The target is a RING-type domain-containing protein from Agaricomycetes incertae sedis.

Target sequence: MVQDILGPASPGAQGGAAPAGGADDEAATALQGRIEMQRRRVTKDGRVKLKLTLLGAVVDKCGICLSQFKDRDEAMLGPKCQHAYHDRCLRRWLAMNRTCPICREALSLGEE

Starting antibody Fv, with heavy chain (HC) and light chain (LC) each numbered sequentially: VH: EVKLVESEGGLVQPGSSMKFSCTASGFTFSDYWMAWVRQVPGKGLEWVANINPISTIIDYLDSLKSRFIISRDNAKNILYLQMSSLKSEDTATYYCARDNFEEDLLYWGQGTTLTVSS VL: DIVMTQSQKFMSTSVGDRVSVTCKASQNIGDFLAWYQQKPGQSPKALIYSATTRYSGVPDRFTGSGSGTDFTLTINNVQSEDLAYFCQQSLGLRYTFGGGTKLEIK

Backbone model:
């Protein structure tokens, strides 16, 4: 399954095989949060700009389903790479994989 | 108002090829994963393939990946399934479905029937 | 692959009864479980996702429960229709379905 995914979109991120050994214990735990929408002041052309954040990071679209986040969506953030995903999308992905879908850095869920 | 309409099915001989299309309306097609699911007569449902909004993640039922190709045309709002080297076991009703990941397969087409027989 | 087993292919019941349809996963799938209803000659209709959440417009006489490997769809006040019910898992990117359970209304 995973082998059919993502074309050569992330050449710097190889397949998810991290070196064996103790490095697996250092896989970053995805940070769970909720999307916050912030209104921006009207500027220049009279338009209101909206900003979406997740745990302080500016975000736009889920890296798996590619849908734009909505205010108050449950979402997760890679703590090192800061790639963002819907909570349910990333849980589905990490059930079969142990890496960030975009950059291939080691990534895990917290305990359930 | 979400609508998914599969192209007409047919009767073909073993070894033939066939291509189904699924025309989508009532939603922004390019925002969603799409899937094909088939139902074999007298048996249950079987997932065939899915494809993400920009065609960078594609997966297939293992037994089909050498013969089936899923694709999409986001400009025309059409999902495709190209099937080659058809076998009698491919006889089924094929459904186009929208895949929302968060809500699984909420919207299904009406289905189109492929019969593979001599 | 994750195998979904619905051990009862047919269940006899009567209008107004309460019926429980069961589904077992071959491995822990958390709450990544959906239920569908299908009438003869029609496409599946979505009832429940995330094991317990009803889709909009689905009557509350349908109740999903369970997590992990054992799941149940409870149907209260069974109607006079000849319907089949399927479970489906959505762990990872692939879907697998149970074989289905048909209610036979007597």
């Amino acid at each position: 399954m995973v082998q059919d995914i993502l074309g050569p979109a992330s050449p710097g991120a190889q397949g998810g095989a991290a070196p064996a050994g103790g490095a697996d214990d250092e896989a970053a735990t995805a940070l769970q949060g909720r999307i916050e929408m912030q209104r921006r002041r009207v500027t220049k052309d009279g338009r209101v700009k909206l900003k979406l954040t997740l745990l302080g990071a500016v975000v736009d679209k889920c890296g798996i389903c590619l849908s734009q986040f909505k205010d108050r969506d449950e979402a997760m953030l890679g703590p090192k790479c800061q790639h963002a995903y819907h909570d349910r999308c990333l849980r589905r992905w990490l059930a079969m994989n142990r890496t960030c879908p975009i950059c291939r850095e080691a990534l895990s869920l917290g305990e359930e | 108002e979400v609508k998914l309409v599969e192209s007409e099915g047919g009767l073909v001989q073993p070894g033939s090829s066939m291509k189904f299309s699924c025309t989508a309306s009532g939603f922004t097609f390019s925002d969603y994963w799409m899937a094909w699911v088939r139902q074999v007569p007298g048996k249950g449902l079987e997932w065939v393939a899915n494809i993400n909004p920009i065609s960078t993640i594609i997966d297939y039922l293992d037994s089909l990946k050498s013969r089936f190709i899923i694709s999409r045309d986001n400009a025309k709002n059409i999902l495709y399934l190209q099937m080659s080297s058809l076998k009698s076991e491919d006889t089924a009703t094929y459904y186009c479905a929208r895949d929302n990941f968060e809500e699984d397969l909420l919207y299904w087409g009406q289905g189109t029937t492929l019969t593979v027989s001599s | 692959d994750i195998v979904m087993t619905q051990s009862q292919k047919f269940m006899s019941t009567s209008v107004g009864d309460r019926v429980s349809v069961t589904c077992k996963a071959s491995q822990n799938i958390g709450d990544f479980l959906a239920w569908y209803q299908q009438k003869p000659g029609q496409s599946p209709k979505a009832l429940i996702y995330s094991a317990t959440t009803r889709y909009s417009g689905v009557p509350d006489r349908f109740t999903g429960s369970g997590s992990g490997t054992d799941f149940t769809l409870t149907i209260n006040n069974v109607q006079s229709e000849d319907l089949a019910y399927f479970c489906q898992q959505s762990l990872g990117l692939r879907y697998t379905f149970g074989g289905g359970t048909k209610l036979e209304i007597k």

All structures and binding effects described here are model predictions, not experimental findings.

## Mutant 1: HC F101→Y

HC F101, in CDR-H3, packs against target I64, C89 and R92, and its backbone hydrogen-bonds to R92. The F101→Y variant, modelled with the target, is seemingly a weaker binder than the starting design, which remains the running best. The model cannot place it reliably. The added hydroxyl may be too bulky or polar for this site.

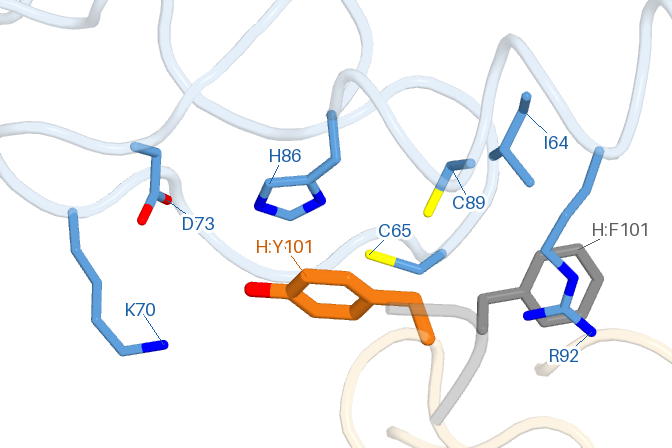
HC F101→Y near target I64, C89 and R92, with the old side chain gray, the new one orange and target residues blue. Here and below, any dashes link polar atoms that lie close in one sampled model; the text counts only contacts that most of the models share.

## Mutant 2: HC F101→E and LC S90→G

HC F101→E replaces the same ring with an acid, while LC S90→G trims a CDR-L3 residue whose backbone hydrogen-bonds to target R92. The model predicts impaired binding, so neither edit is kept. No dependable pose emerges. Glutamate could pair with arginine but would probably replace the ring's packing poorly, although the two edits' effects cannot be separated.

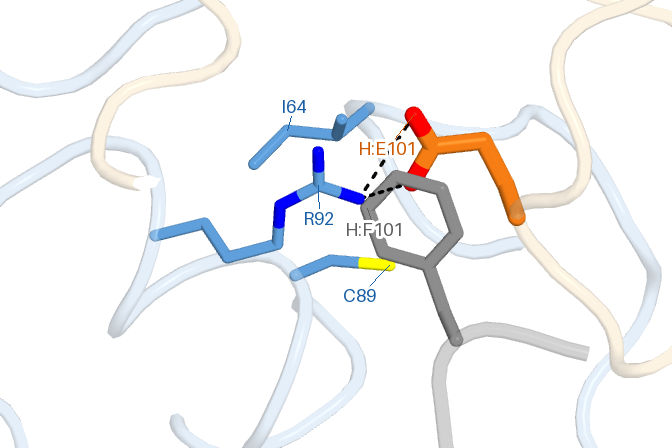
HC F101→E beside target I64, C89 and R92.

## Mutant 3: HC N52→Q and HC D59→M

HC N52, in CDR-H2, has no steady target contact, and HC D59 rests against target M1. In this model, N52→Q with D59→M appears to leave the antibody better at binding, and this becomes the running best.

The pose shifts. HC Q52 hydrogen-bonds to the backbone of target G63 and I64 and packs on L66, while HC M59 meets target W93. HC E102 loses contact with target H86. Glutamine's extra reach and methionine's nonpolar surface could each contribute.

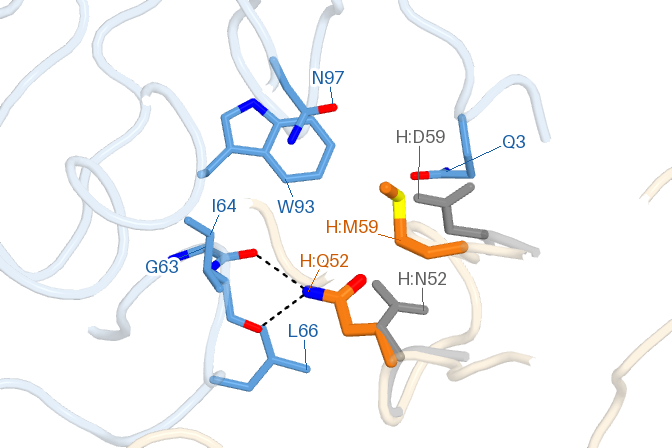
HC N52→Q and D59→M near target G63, I64, L66 and W93, with the old binder laid onto the new pose.

## Mutant 4: LC F32→E

LC F32, in CDR-L1, lies against target R88 and R92. Introducing F32→E sharply decreases predicted affinity, and the edit is dropped. The binding geometry becomes uncertain. Arginines can stack against aromatic rings, and here that broad surface seems more valuable than an opposite charge.

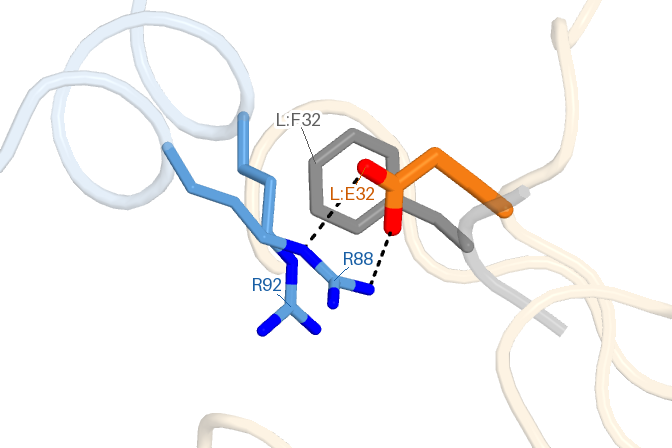
LC F32→E beside target R88 and R92.

## Mutant 5: HC W33→L

HC W33, in CDR-H1, packs on target I64 and hydrogen-bonds to its backbone. When W33→L is introduced, the predicted complex is weaker, so tryptophan stays. The mutant has no trustworthy pose. Leucine is hydrophobic too, but lacks the indole's flat face and NH donor, which may explain the loss.

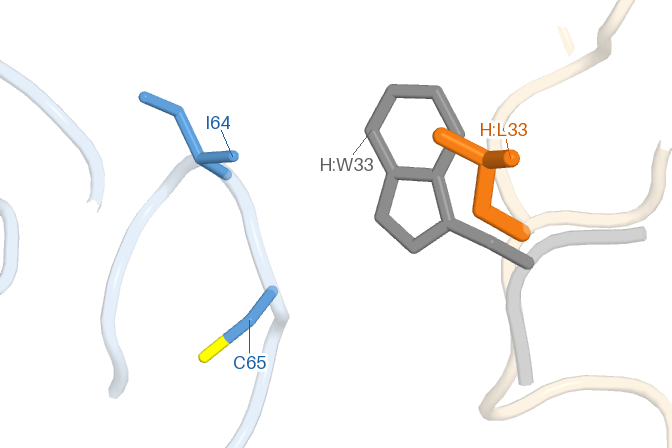
HC W33→L near target I64 and C65, with the variant laid onto the earlier pose.

## Mutant 6: LC Y95→R

LC Y95, in CDR-L3, hydrogen-bonds to target R92. When Y95→R is modelled, the complex is about as stable as before, and the running best stands.

The new arginine sits near the like charge of target R92. In a shifted pose, HC F101 stops packing on R92, while LC S90 gains a hydrogen bond to it. These changes may roughly cancel.

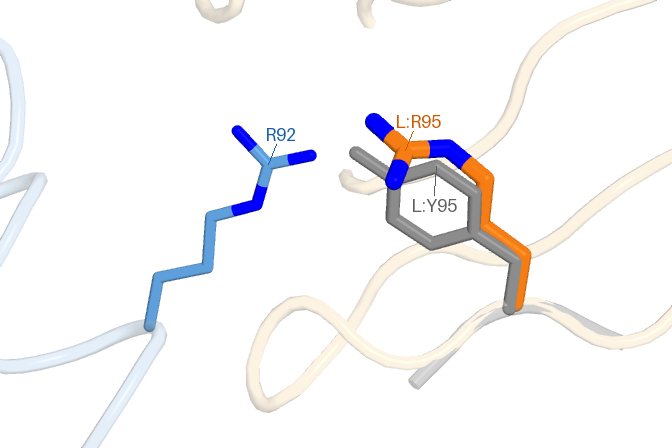
LC Y95→R beside target R92, with the old binder laid onto the new pose.

## Mutant 7: HC T56→Q and HC I58→Q

Neither HC T56 nor HC I58, both in CDR-H2, touches the target consistently. The variant with both glutamines is seemingly a weaker binder in the model and is set aside.

The new residues make no steady contact either, but HC Q52 loses its hydrogen bond to target I64 and its packing on L66. One or both edits may disturb the loop that positions Q52.

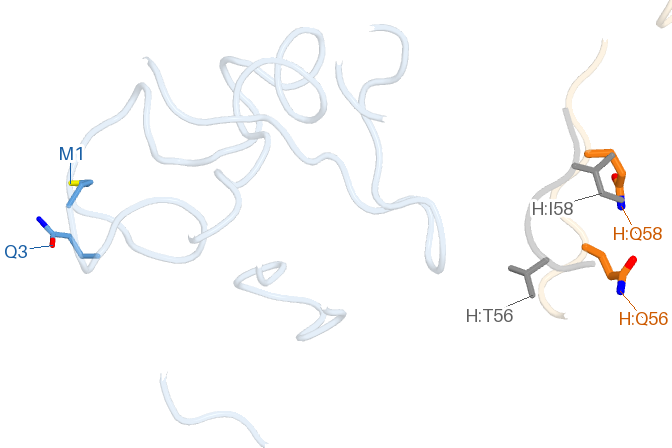
HC T56→Q and I58→Q, with target M1 and Q3.

## Mutant 8: LC L91→F

LC L91, in CDR-L3, packs on A95 in a target helix. The model predicts severely impaired binding for L91→F, so leucine is retained. No convincing pose is found. A rigid ring may fit poorly where branched leucine sits against the helix.

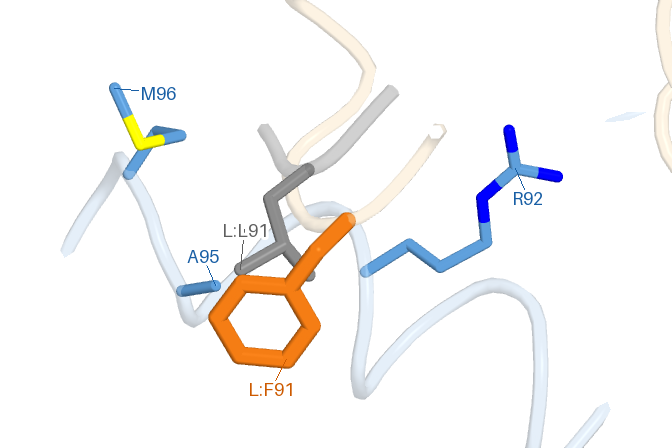
LC L91→F near target R92, A95 and M96.

## Mutant 9: HC W33→M and HC T56→L

HC W33 supplies packing and a hydrogen bond at target I64, whereas HC T56 has no regular partner. In this model, W33→M with T56→L appears to leave the antibody much worse at binding, and both are discarded.

The pose is again unresolved. Methionine, like leucine in mutant 5, cannot reproduce the indole's interactions. That is a plausible cause, though T56→L may share responsibility.

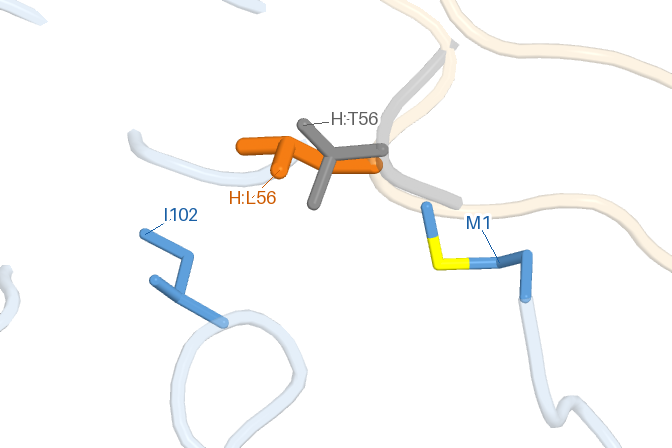
HC T56→L with target M1 and I102, with the variant laid onto the earlier pose.

## Mutant 10: HC D31→V

HC D31, in CDR-H1, only grazes target C65. Introducing D31→V leaves predicted affinity essentially unchanged, and the edit is not carried forward. The pose moves and valine finds no steady partner, suggesting that this peripheral position contributes little with either residue.

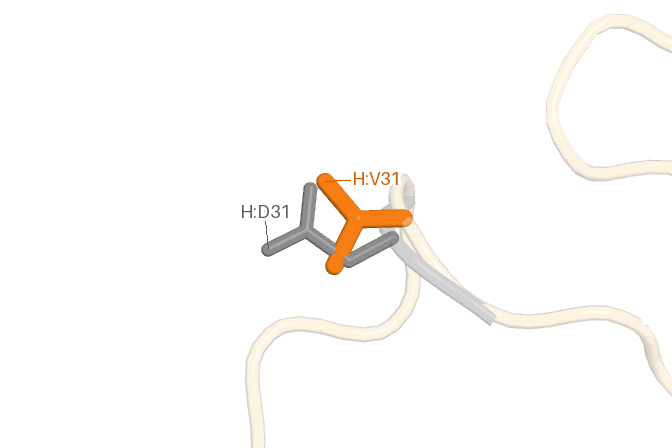
HC D31→V, with the old binder laid onto the new pose and no target residue close enough to draw.

## Mutant 11: LC R94→T

LC R94, in CDR-L3, makes no lasting target contact. When R94→T is introduced, the predicted complex is tighter, making this the running best.

Threonine makes no steady contact either, but the pose shifts and neighbouring LC L93 gains packing on target I64. HC I57 loses its packing on target W93, and HC D104 its salt bridge with target R92. These contacts do not clearly explain the gain. Removing a positive charge from a loop facing an arginine-rich helix may help.

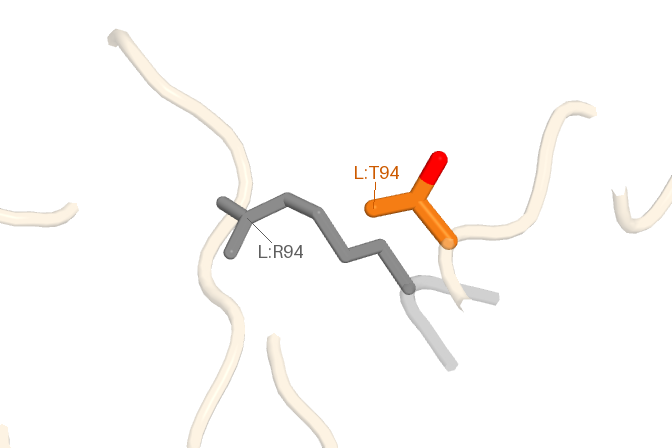
LC R94→T, with no target residue close enough to draw.

## Mutant 12: HC I54→N

HC I54, in CDR-H2, packs against target L66. When I54→N is modelled, the complex is stabilized, and the mutant becomes the running best.

Asparagine still touches target L66 in an adjusted pose, so the contacts offer no clear reason. A smaller polar residue might suit the loop's shape or its exposure to water.

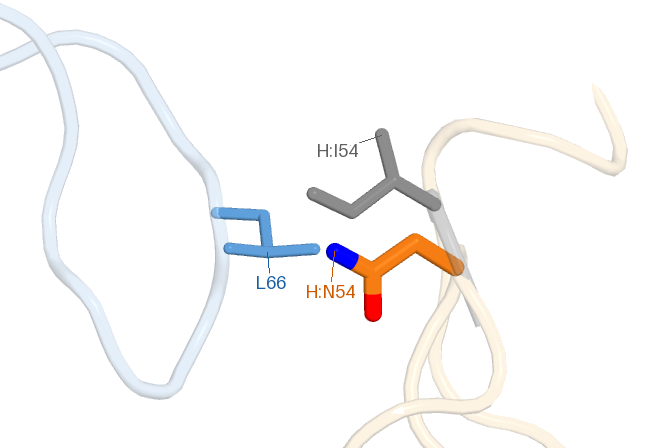
HC I54→N beside target L66.

## Mutant 13: HC T56→I and HC I57→L

HC T56 has no steady contact, and HC I57 only brushes target G63 and P101. The variant combining T56→I and I57→L is seemingly a stronger binder in the model and takes over as the running best.

The pose shifts, but HC I56 finds no regular partner and HC L57 merely skims target P101 and R104. The benefit may come indirectly through the shape of CDR-H2, and neither edit can be credited alone.

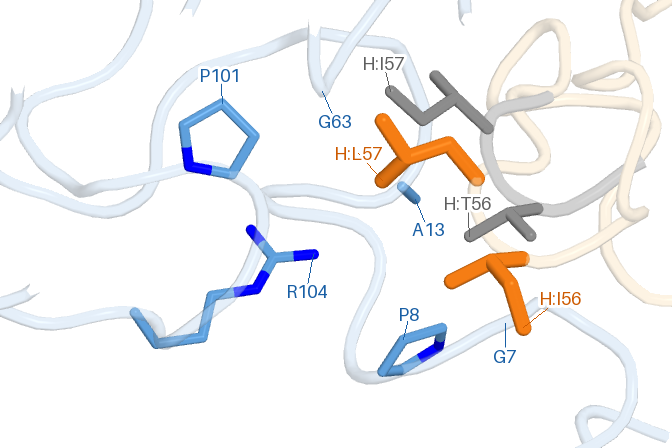
HC T56→I and I57→L near target G63, P101 and R104.

## Mutant 14: LC L91→N

In the running best, LC L91 packs against target A95 and M96. The model predicts impaired binding for L91→N, and the edit is dropped.

The pose shifts, leaving asparagine in faint contact with target A95 alone. Together with the phenylalanine result, this suggests that the patch needs both nonpolar character and a suitable shape.

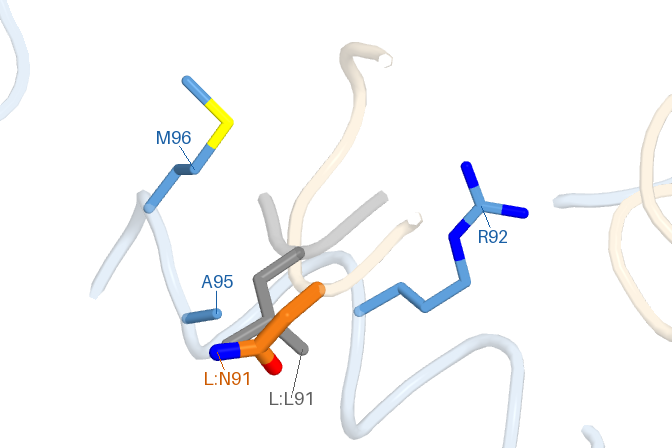
LC L91→N near target R92, A95 and M96.

## Mutant 15: LC S90→G and LC L91→N

LC S90 hydrogen-bonds to target R92 through its backbone, and LC L91 covers target A95 and M96. In this model, S90→G with L91→N appears to leave the antibody far worse at binding, so the running best is unchanged.

In a shifted pose, LC G90 keeps the backbone bond and LC N91 packs on target A95 but not M96. HC D104 gains a salt bridge with target R92, while HC F101 loses contact with target C65. The decline exceeds that of L91→N alone, suggesting an added cost from glycine, perhaps through a floppier CDR-L3.

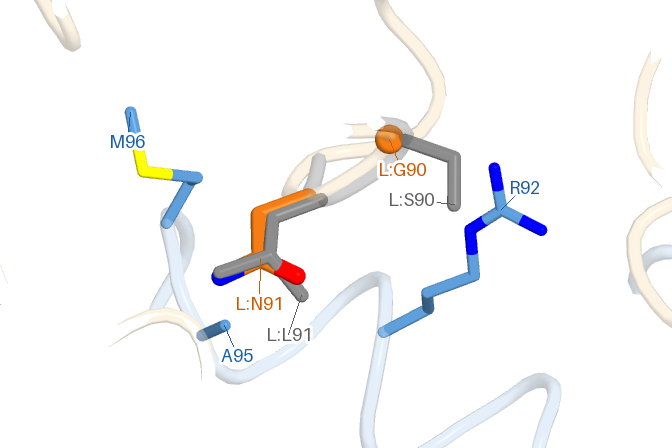
LC S90→G and L91→N near target R92, A95 and M96.

## What the predictions favor

The best design overall is mutant 13, carrying HC N52→Q, I54→N, T56→I, I57→L and D59→M, plus LC R94→T. It is predicted to bind far better than the starting design, with moderate confidence in its interface.

Final sequence: VH: EVKLVESEGGLVQPGSSMKFSCTASGFTFSDYWMAWVRQVPGKGLEWVANIQPNSILIMYLDSLKSRFIISRDNAKNILYLQMSSLKSEDTATYYCARDNFEEDLLYWGQGTTLTVSS VL: DIVMTQSQKFMSTSVGDRVSVTCKASQNIGDFLAWYQQKPGQSPKALIYSATTRYSGVPDRFTGSGSGTDFTLTINNVQSEDLAYFCQQSLGLTYTFGGGTKLEIK

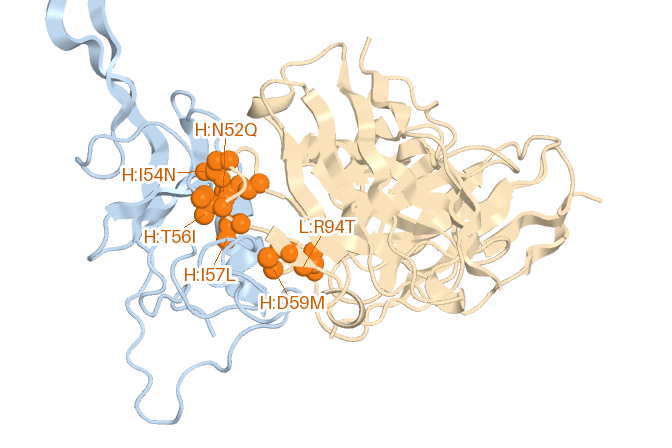
The whole final complex, with the target pale blue, the binder pale orange and side chains that differ from the start as orange spheres.

On the target's helical face, the predictions favor surrounding R92 with aromatic packing from HC F101 and LC F32, and with hydrogen bonds from LC Y95 and the backbones of LC S90 and G92. Target R88 takes a salt bridge from LC D31 and a hydrogen bond from LC S50. Nonpolar side chains cover the rest, with LC L91 on target A95 and M96, and LC L93 on target W93 and I64.

Along the target's G63–L66 loop, the models favor side chains that both pack and hydrogen-bond to its backbone, as HC W33 and Q52 do. Nearby, the preferred design has asparagine at HC 54, hydrophobic residues at HC 56 and 57, and threonine at LC 94, probably for indirect reasons. HC M59 arrived with Q52 but is not among the final contacts.

The predictions argue against trading the rings at HC 33, HC 101 or LC 32 for aliphatic or acidic side chains, even beside arginine, and against tyrosine at HC 101. They also disfavor an aromatic or polar residue at LC 91, glycine at LC 90 in the combinations tried, and paired glutamines at HC 56 and 58.